Interviewer: The target is ribosome-binding factor A: MSNIKTERISDALIEQISYIIANEVKNGNIKFVTITDVKVSSDLSYAKVYFTVLDESKINETTKALKEASGFIRHELRDRVDIRQIPELTFVYDESIKHAQKIEDIIDKLHEEGK

The starting antibody Fv is: VH: EVQLVESGGGLVQPGGSLRLSCAASGFALFLSAMNWVRQAPGKGLEWVGEIKSFRHGGTTHYAESVKGRFTISRDDSKNSLYLQMNSLKTEDTAVYYCARRPLVFVKSETPGYDQDPWGQGTTVTVSS VL: DIVMTQTPLSLSVTPGQPASISCKSSQSLRDEFGYDRLNWVLQKPGQSPQRLIYEASRRFSGVPDRFSGSGSGTDFTLKISRVEAEDVGVYYCMQDYGPWTFGQGTKLEIK

Predicted complex (target, then binder):
């Protein structure tokens, strides 16, 4: 059961991880990823980072790319979040239909603007 | 860079309606709690209402002066926030701003927070 | 609603001199994590508001270090160590402990 402290930390982590992925990670497959939730353990030892992708056929490929980037993301978080330790990150596909649909619409808009 | 751009203001008679928009760029709007704030001519800042982030249920809260008349919503596909204003009164005349709620646990020198701006505002005039 | 009271409401300062603005809240702004949910916002003439300070004492990036916030609980202070011409505007304290409320504003002018 998460407490209010872990909920506030999760708010900071979701925002900062999203920023890092959008602005600092140089893997093209990862830039089509949207972070939807972060659930951090009470001892701050690990966090599940939920994400969606534009193309569901790329879930496994994207999960692998995020796993490979997790050390870099965790390292970047040290300079961004003010908590006693930065949790180990495990990226988990968010299977919620509502979240995926809304995020895909945002991603589609960004692609159209980039044309 | 984080930007917020308000639009949709204008001149309307008492009892009328307007819908304001706030377009966000540089962050995914649904991850943040968002607020509307207004400033009447020559007056200070006044909170209008809030919509919570998606992970916190997306619930809305309003100032008593606007409750029942104003509705906050967002369209995640357009990365945009809206303020629907009905039954407008002359005292609703103001510049309307959207703003993101500040986070805790973020270090003060964190890149991407260097200005965390409010938008430029959009002017609503309610006059007969 | 949390009432925020600013003093003074107007301040006229010679360039290079310090300025101090007080903000008092009707209840404690200290959250369950020990952070004071108090912000300082500046609105320069003809411009939209801009954030200066969050968590009572933390500067937003790009805010000059001559701005400092202090205080806790219900009593907060914004200090400008050396006022410059660009500091002219209206300063608001704002709490985000609950639904946002603002102080009345303090107009800073150059003398």
């Amino acid at each position: 059961m998460s407490n209010i402290k872990t909920e506030r930390i999760s708010d900071a982590l979701i925002e900062q991880i999203s920023y890092i992925i959008a602005n600092e990670v140089k893997n093209g497959n990862i830039k089509f990823v949207t972070i939807t939730d972060v659930k951090v353990s009470s001892d701050l030892s690990y966090a599940k980072v939920y994400f969606t992708v534009l193309d569901e056929s790329k879930i496994n490929e994207t999960t692998k790319a995020l796993k490979e980037a997790s050390g870099f993301i965790r390292h970047e978080l040290r300079d961004r979040v003010d908590i006693r330790q930065i949790p180990e990150l495990t990226f988990v596909y968010d299977e919620s239909i509502k979240h995926a649909q809304k995020i895909e619409d945002i991603i589609d808009k960004l692609h159209e603007e980039g044309k | 860079e984080v930007q917020l751009v308000e639009s949709g203001g204008g001149l309307v008679q008492p009892g009328g309606s307007l819908r304001l928009s706030c377009a966000a760029s540089g962050f995914a709007l649904f991850l943040s709690a968002m607020n509307w704030v207004r400033q009447a001519p020559g007056k200070g800042l006044e909170w209008v209402g809030e919509i919570k982030s998606f992970r916190h249920g997306g619930t809305t809260h309003y100032a008593e002066s606007v409750k029942g008349r104003f509705t906050i919503s967002r369209d995640d596909s357009k990365n945009s926030l809206y303020l629907q204003m009905n039954s407008l009164k002359t005292e609703d005349t103001a510049v309307y701003y959207c703003a993101r709620r500040p986070l805790v646990f973020v270090k003060s020198e964190t890149p991407g927070y260097d200005q965390d701006p409010w938008g430029q505002g959009t002017t609503v005039t309610v006059s007969s | 609603d949390i009432v925020m009271t600013q003093t003074p409401l107007s301040l006229s300062v010679t360039p290079g001199q310090p300025a101090s603005i007080s903000c008092k809240s009707s209840q404690s702004l200290r959250d369950e994590f020990g952070y004071d949910r108090l912000n300082w916002v500046l609105q320069k003439p003809g411009q939209s508001p801009q954030r200066l300070i969050y968590e009572a004492s933390r500067r937003f990036s790009g805010v000059p270090d001559r701005f400092s916030g202090s205080g806790s609980g219900t009593d907060f202070t914004l200090k400008i160590s050396r006022v410059e011409a660009e500091d002219v505007g209206v300063y608001y304290c704002m709490q985000d402990y609950g639904p946002w409320t603002f102080g009345q504003g303090t107009k800073l002018e150059i003398k």

Every structure and binding outcome here is a computational prediction, not a measurement.

The first mutant combines H:H56F, H:P111Y and H:Y113W (numbered sequentially per chain; H: is heavy, L: light, and target residues are unprefixed). H:His56 hydrogen-bonds to Asp11, H:Pro111 touches and hydrogen-bonds to Arg80, and H:Tyr113 grazes Gln16. Is this an upgrade over the start?

Designer: No, a predicted downgrade. Phenylalanine only brushes Glu7 and Asp11, the other replacements find no lasting partner, and neighbouring contacts with Ile14 and Glu7 disappear. Lost hydrogen bonds probably contribute, but no mutation can be singled out.

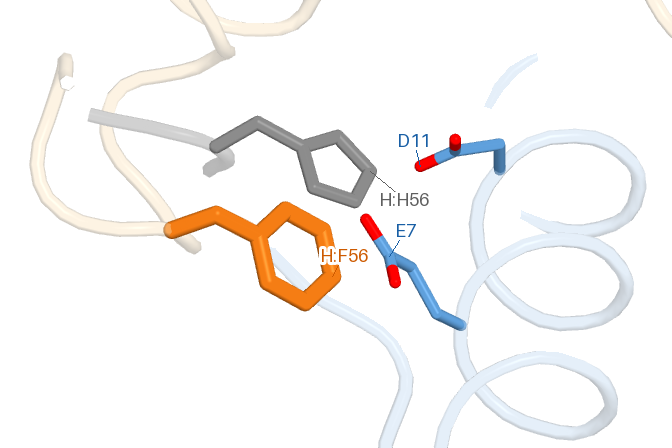
H:H56F beside Glu7 and Asp11, with the old side chain gray, the new orange and target residues blue. Here and below, any dashes link polar atoms that lie close in one sampled model; the text follows the consensus of the predictions, so the two can differ.

Interviewer: H:Arg55 forms salt bridges with Glu7, Asp11 and Asp37 and hydrogen-bonds to Glu7's backbone. Claim: H:R55H improves on the start. Agree or disagree?

Designer: Disagree; predicted binding is far worse, with no reliable placement on the target. Shorter and mostly neutral, histidine probably cannot satisfy that acidic cluster.

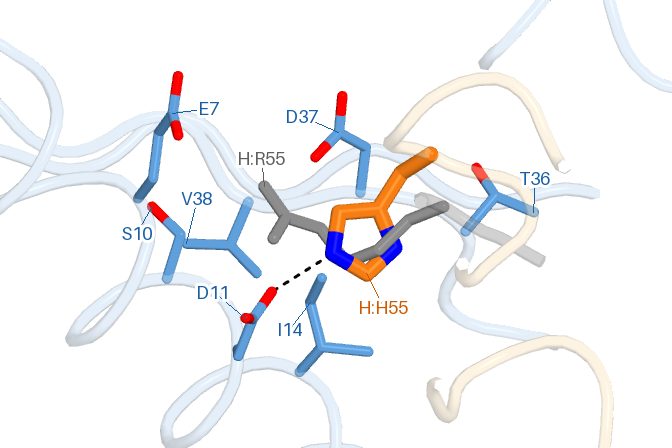
H:R55H near Glu7, Asp11 and Asp37.

Interviewer: H:Leu31 rests on Ile14, H:Phe54 has no consistent partner, and H:Val106 skims Ala12, Gln16, Arg80 and Val81. How do H:L31Y, H:F54T and H:V106Q together alter the interaction?

Designer: The modelled interaction is greatly diminished. Without a trustworthy bound structure, contacts cannot show which mutation is responsible.

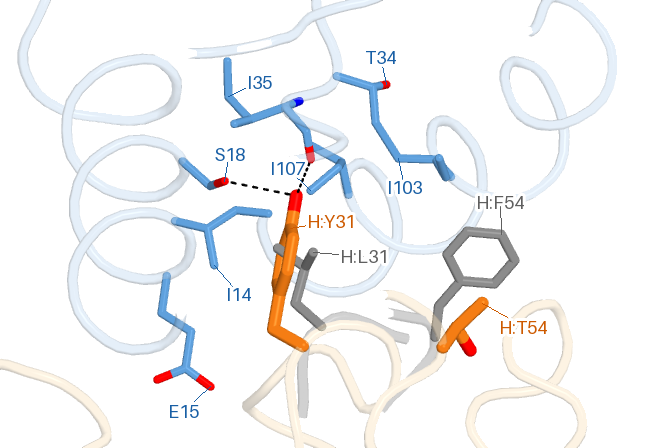
H:L31Y and H:F54T with Ile14, Ser18 and Thr34.

Interviewer: H:Thr110 touches Arg80 and hydrogen-bonds to its backbone. Is the H:T110A mutant stronger or weaker than the start?

Designer: Stronger in the prediction, making it the best design so far. Alanine still touches Arg80 without the hydrogen bond. Perhaps that bond does not repay the cost of stripping water from a hydroxyl.

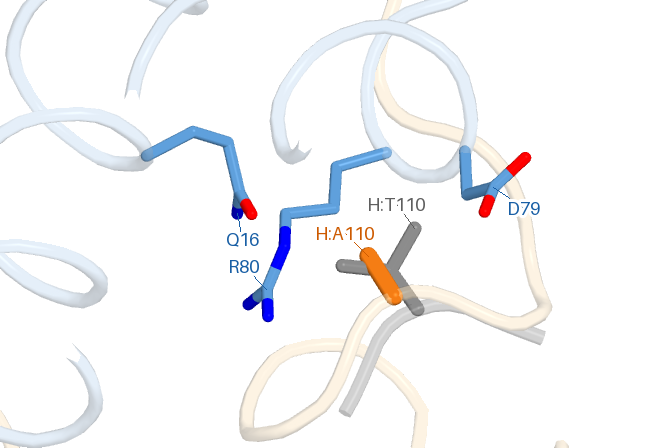
H:T110A near Gln16, Asp79 and Arg80.

Interviewer: L:Phe33 lies against Ile4, Lys5 and Arg8. Does L:F33L raise binding?

Designer: It is predicted to, so it stays. Leucine meets the same helical residues, leaving the gain unexplained by contacts.

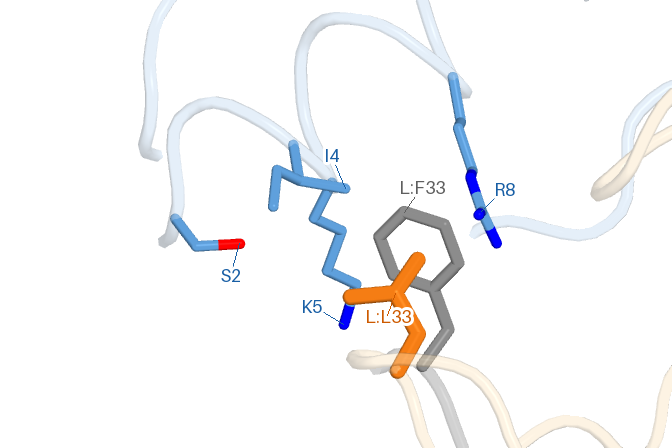
L:F33L beside Ile4, Lys5 and Arg8.

Interviewer: In CDR-H1, H:Phe30 touches Thr34 and H:Leu31 touches Ile14. Do H:F30D and H:L31Y together make a better binder than the best design so far?

Designer: Yes, a better predicted binder, and both carry forward. Aspartate forms a salt bridge with Lys102. Tyrosine covers Ile14, Glu15 and Ser18, hydrogen-bonding to Ser18 and Ile35's backbone. Linking helix and strand plausibly helps, though neither mutation is isolated, and H:L31Y also appears in the unsuccessful third mutant.

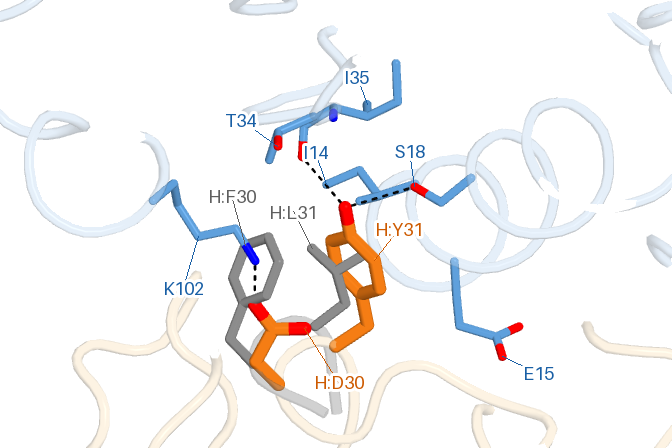
H:L31Y and H:F30D with Ile14, Ser18, Ile35 and Lys102.

Interviewer: H:Glu109 makes no persistent contact. Is H:E109S an upgrade?

Designer: No, a predicted sideways move, and it is set aside. Serine hydrogen-bonds to Asp79's backbone, perhaps merely replacing a bond to water.

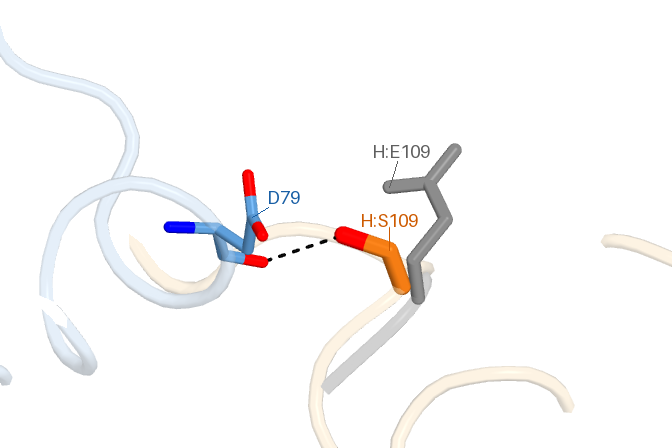
H:E109S beside Asp79.

Interviewer: H:Asp30 pairs with Lys102, H:Ala110 touches Arg80, and H:Tyr113 now leans on Glu15. Claim: combining H:D30L, H:A110S and H:Y113S improves binding. Agree or disagree?

Designer: Disagree; computed binding is far worse. H:Leu30 and H:Ser113 lose touch with the target, while H:Ser110 hydrogen-bonds to Arg80's backbone. Losing the salt bridge and ring may outweigh new contacts elsewhere with Arg8 and Ile4, but the effects are entangled.

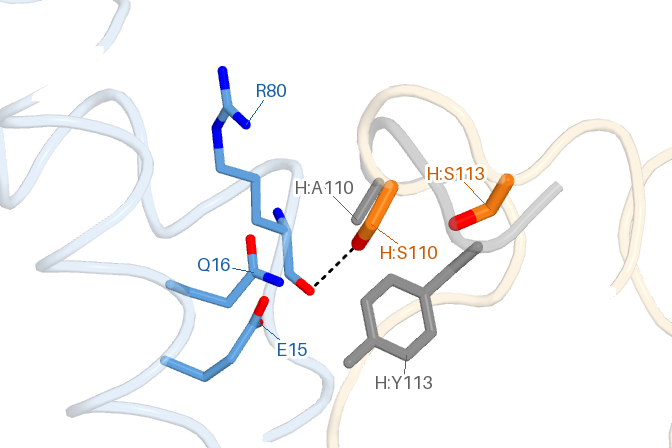
H:A110S and H:Y113S near Glu15, Gln16 and Arg80.

Interviewer: H:Phe105 nestles among Lys5, Arg8, Ile9 and Ile83, its backbone bonded to Asp82's. H:Val106 touches Ala12 and Gln16, and L:Glu32 touches Ile4. Is a mutant with H:F105Q, H:V106Q and L:E32L stronger or weaker?

Designer: Much weaker by prediction, with no dependable binding arrangement. Polar glutamines probably suit these hydrophobic contacts poorly, although the light-chain mutation may contribute.

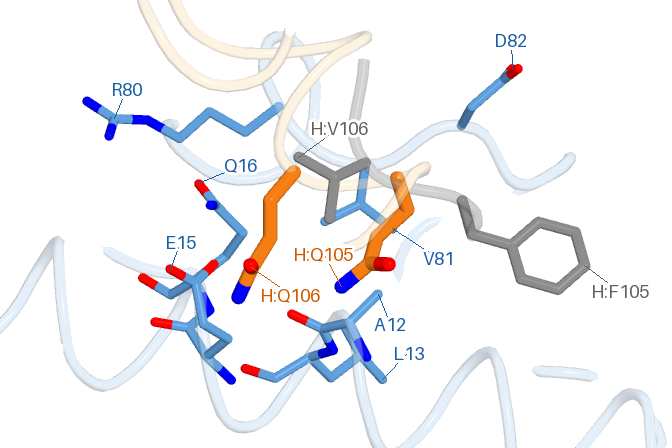
H:F105Q and H:V106Q laid onto the earlier design's pose, near Ala12, Gln16 and Asp82.

Interviewer: H:Tyr31 spans Ile14, Glu15, Ser18 and Ile35. Does H:Y31R raise binding?

Designer: It doesn't; it sharply lowers predicted binding. Arginine keeps Ile14 and the Ile35 backbone bond but loses Glu15 and Ser18. That suggests this surface prefers a flat ring tipped with a hydroxyl to a flexible charged chain.

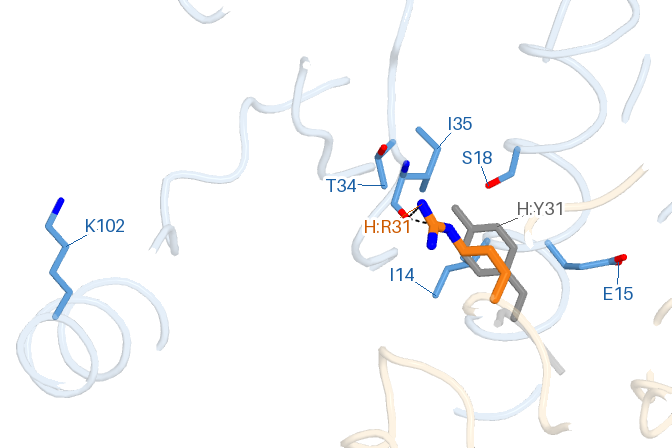
H:Y31R with Ile14, Glu15, Ser18 and Ile35.

Interviewer: H:Pro111 now sits against Tyr19 and Arg80. Is the H:P111S mutant a better binder?

Designer: No, it is expected to be far poorer. Serine holds neither partner, H:Tyr113 leaves Glu15, and H:Arg55 loses its bond to Glu7's backbone. Proline probably both supplies a nonpolar surface and braces CDR-H3.

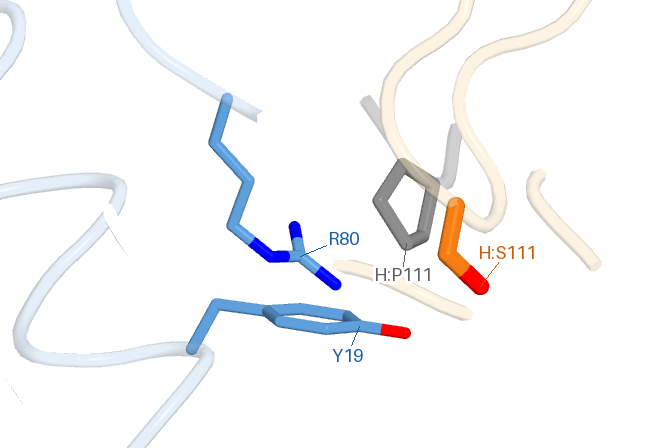
H:P111S beside Tyr19 and Arg80.

Interviewer: H:Lys107 runs along Asp79 through Asp82, hydrogen-bonding to the backbones of Arg78 and Arg80. Is H:K107Y an upgrade?

Designer: No, a large predicted downgrade, and no convincing complex emerges. A bulky ring probably cannot follow lysine's slender path to the Arg78 backbone.

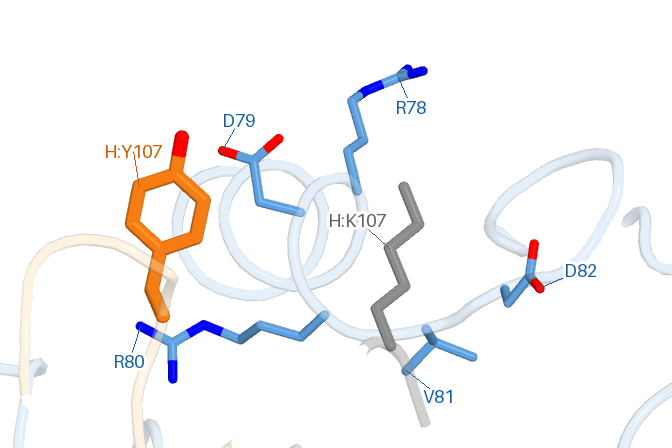
H:K107Y laid onto the earlier design's pose, beside Arg78 through Asp82.

Interviewer: H:Asp30 pairs with Lys102, while H:Ser32 and H:Glu109 lack stable partners. Claim: H:D30M, H:S32Q and H:E109S together beat the best design so far. Agree or disagree?

Designer: Agree, modelled binding is better, and all three are kept. Methionine rests on Thr34, glutamine hydrogen-bonds to Glu15, and serine bonds to Asp79's backbone. The Lys102 salt bridge goes, as does the one between L:Arg58 and Asp82. Since H:E109S alone changes little, the longer CDR-H1 side chains may account for the gain.

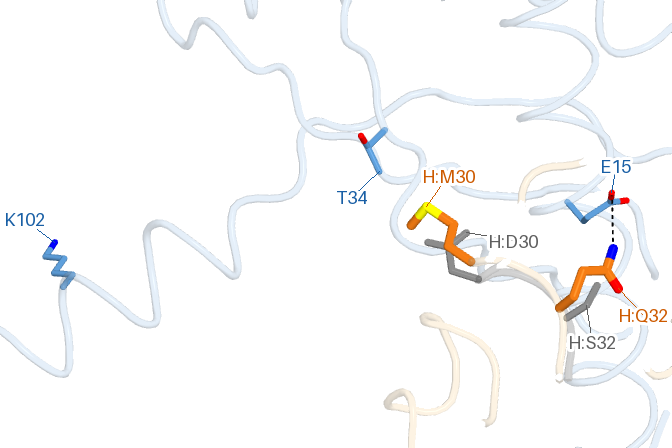
H:D30M and H:S32Q with Glu15, Thr34 and Lys102.

Interviewer: L:Leu33 now touches only Lys5. How does L:L33D alter the interaction?

Designer: The predicted strength is about unaltered, so leucine stays. Aspartate keeps Lys5, hydrogen-bonds to its backbone and to Ser2, and pairs with Arg8. Other light-chain salt bridges form, but H:Gln32 and H:Arg55 lose hydrogen bonds to Glu15 and Glu7, respectively. Gains and losses may cancel.

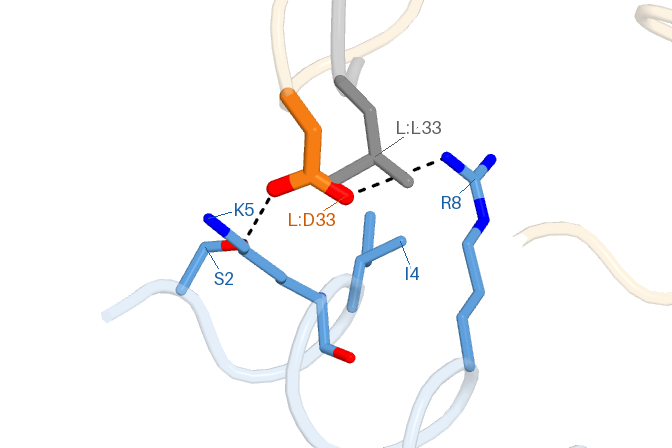
L:L33D near Ser2, Lys5 and Arg8.

Interviewer: H:Phe105 still lies among Lys5, Arg8, Ile9 and Ile83. Is the H:F105G mutant stronger or weaker?

Designer: Far weaker, as computed. The backbone bond to Asp82 survives, but the ring's contacts vanish, as does H:Arg55's bond to Glu7's backbone. Glycine likely leaves a hollow and loosens the loop.

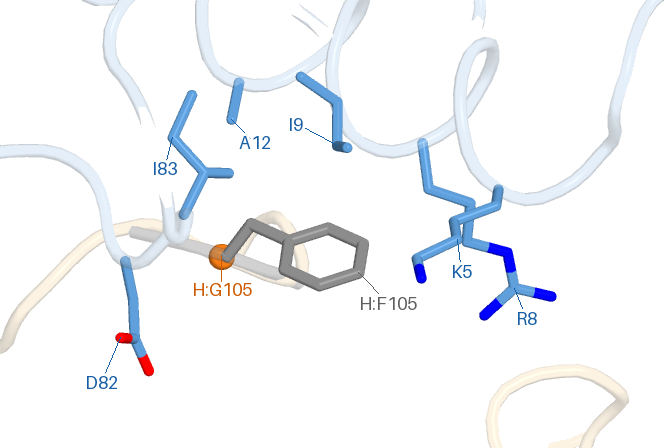
H:F105G among Lys5, Arg8, Ile9 and Ile83.

Interviewer: H:Tyr113 lies against Glu15 and now hydrogen-bonds to it. Does H:Y113L raise binding?

Designer: It doesn't; predicted binding falls. Leucine makes no lasting contact, and H:Ser109 releases Asp79, although L:Arg58 regains Asp82. Tyrosine's reach and hydroxyl probably both matter.

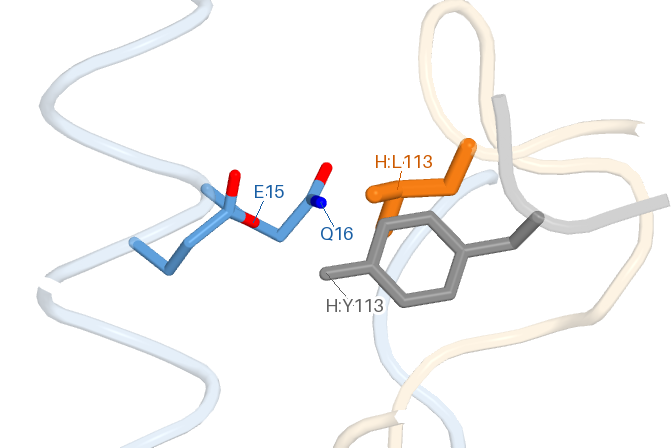
H:Y113L near Glu15 and Gln16.

Interviewer: Which design ranks highest overall?

Designer: The one carrying H:F30M, H:L31Y, H:S32Q, H:E109S, H:T110A and L:F33L. It is predicted to bind far better than the start, with a confidently modelled interface: VH: EVQLVESGGGLVQPGGSLRLSCAASGFALMYQAMNWVRQAPGKGLEWVGEIKSFRHGGTTHYAESVKGRFTISRDDSKNSLYLQMNSLKTEDTAVYYCARRPLVFVKSSAPGYDQDPWGQGTTVTVSS VL: DIVMTQTPLSLSVTPGQPASISCKSSQSLRDELGYDRLNWVLQKPGQSPQRLIYEASRRFSGVPDRFSGSGSGTDFTLKISRVEAEDVGVYYCMQDYGPWTFGQGTKLEIK

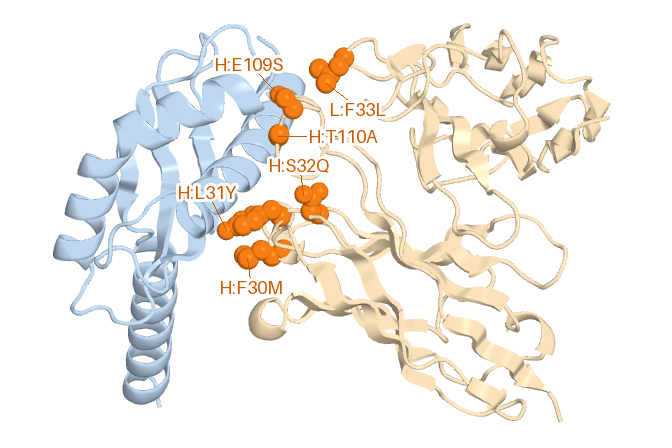
The final complex, target pale blue and binder pale orange, with side chains that differ from the start as orange spheres.

Interviewer: What does this target want from a binder?

Designer: The predictions favor an interface carried by the heavy chain. H:Arg55 supplies a long positive side chain to the acidic cluster, H:Tyr31 a ring and hydroxyl between helix and strand, and H:Phe105 hydrophobic bulk beside Ile9 and Ile83. Slender H:Lys107, small H:Ala110 and rigid H:Pro111 suit the Arg80 region, while H:Tyr113 and possibly H:Gln32 offer useful hydrogen bonds to Glu15. Position L:33 is more tolerant, accepting leucine or aspartate about equally.

They argue against shortening H:Arg55, stripping rings from the anchoring residues or putting a bulky ring in place of H:Lys107. Extra polar contacts alone do not reliably improve predicted binding.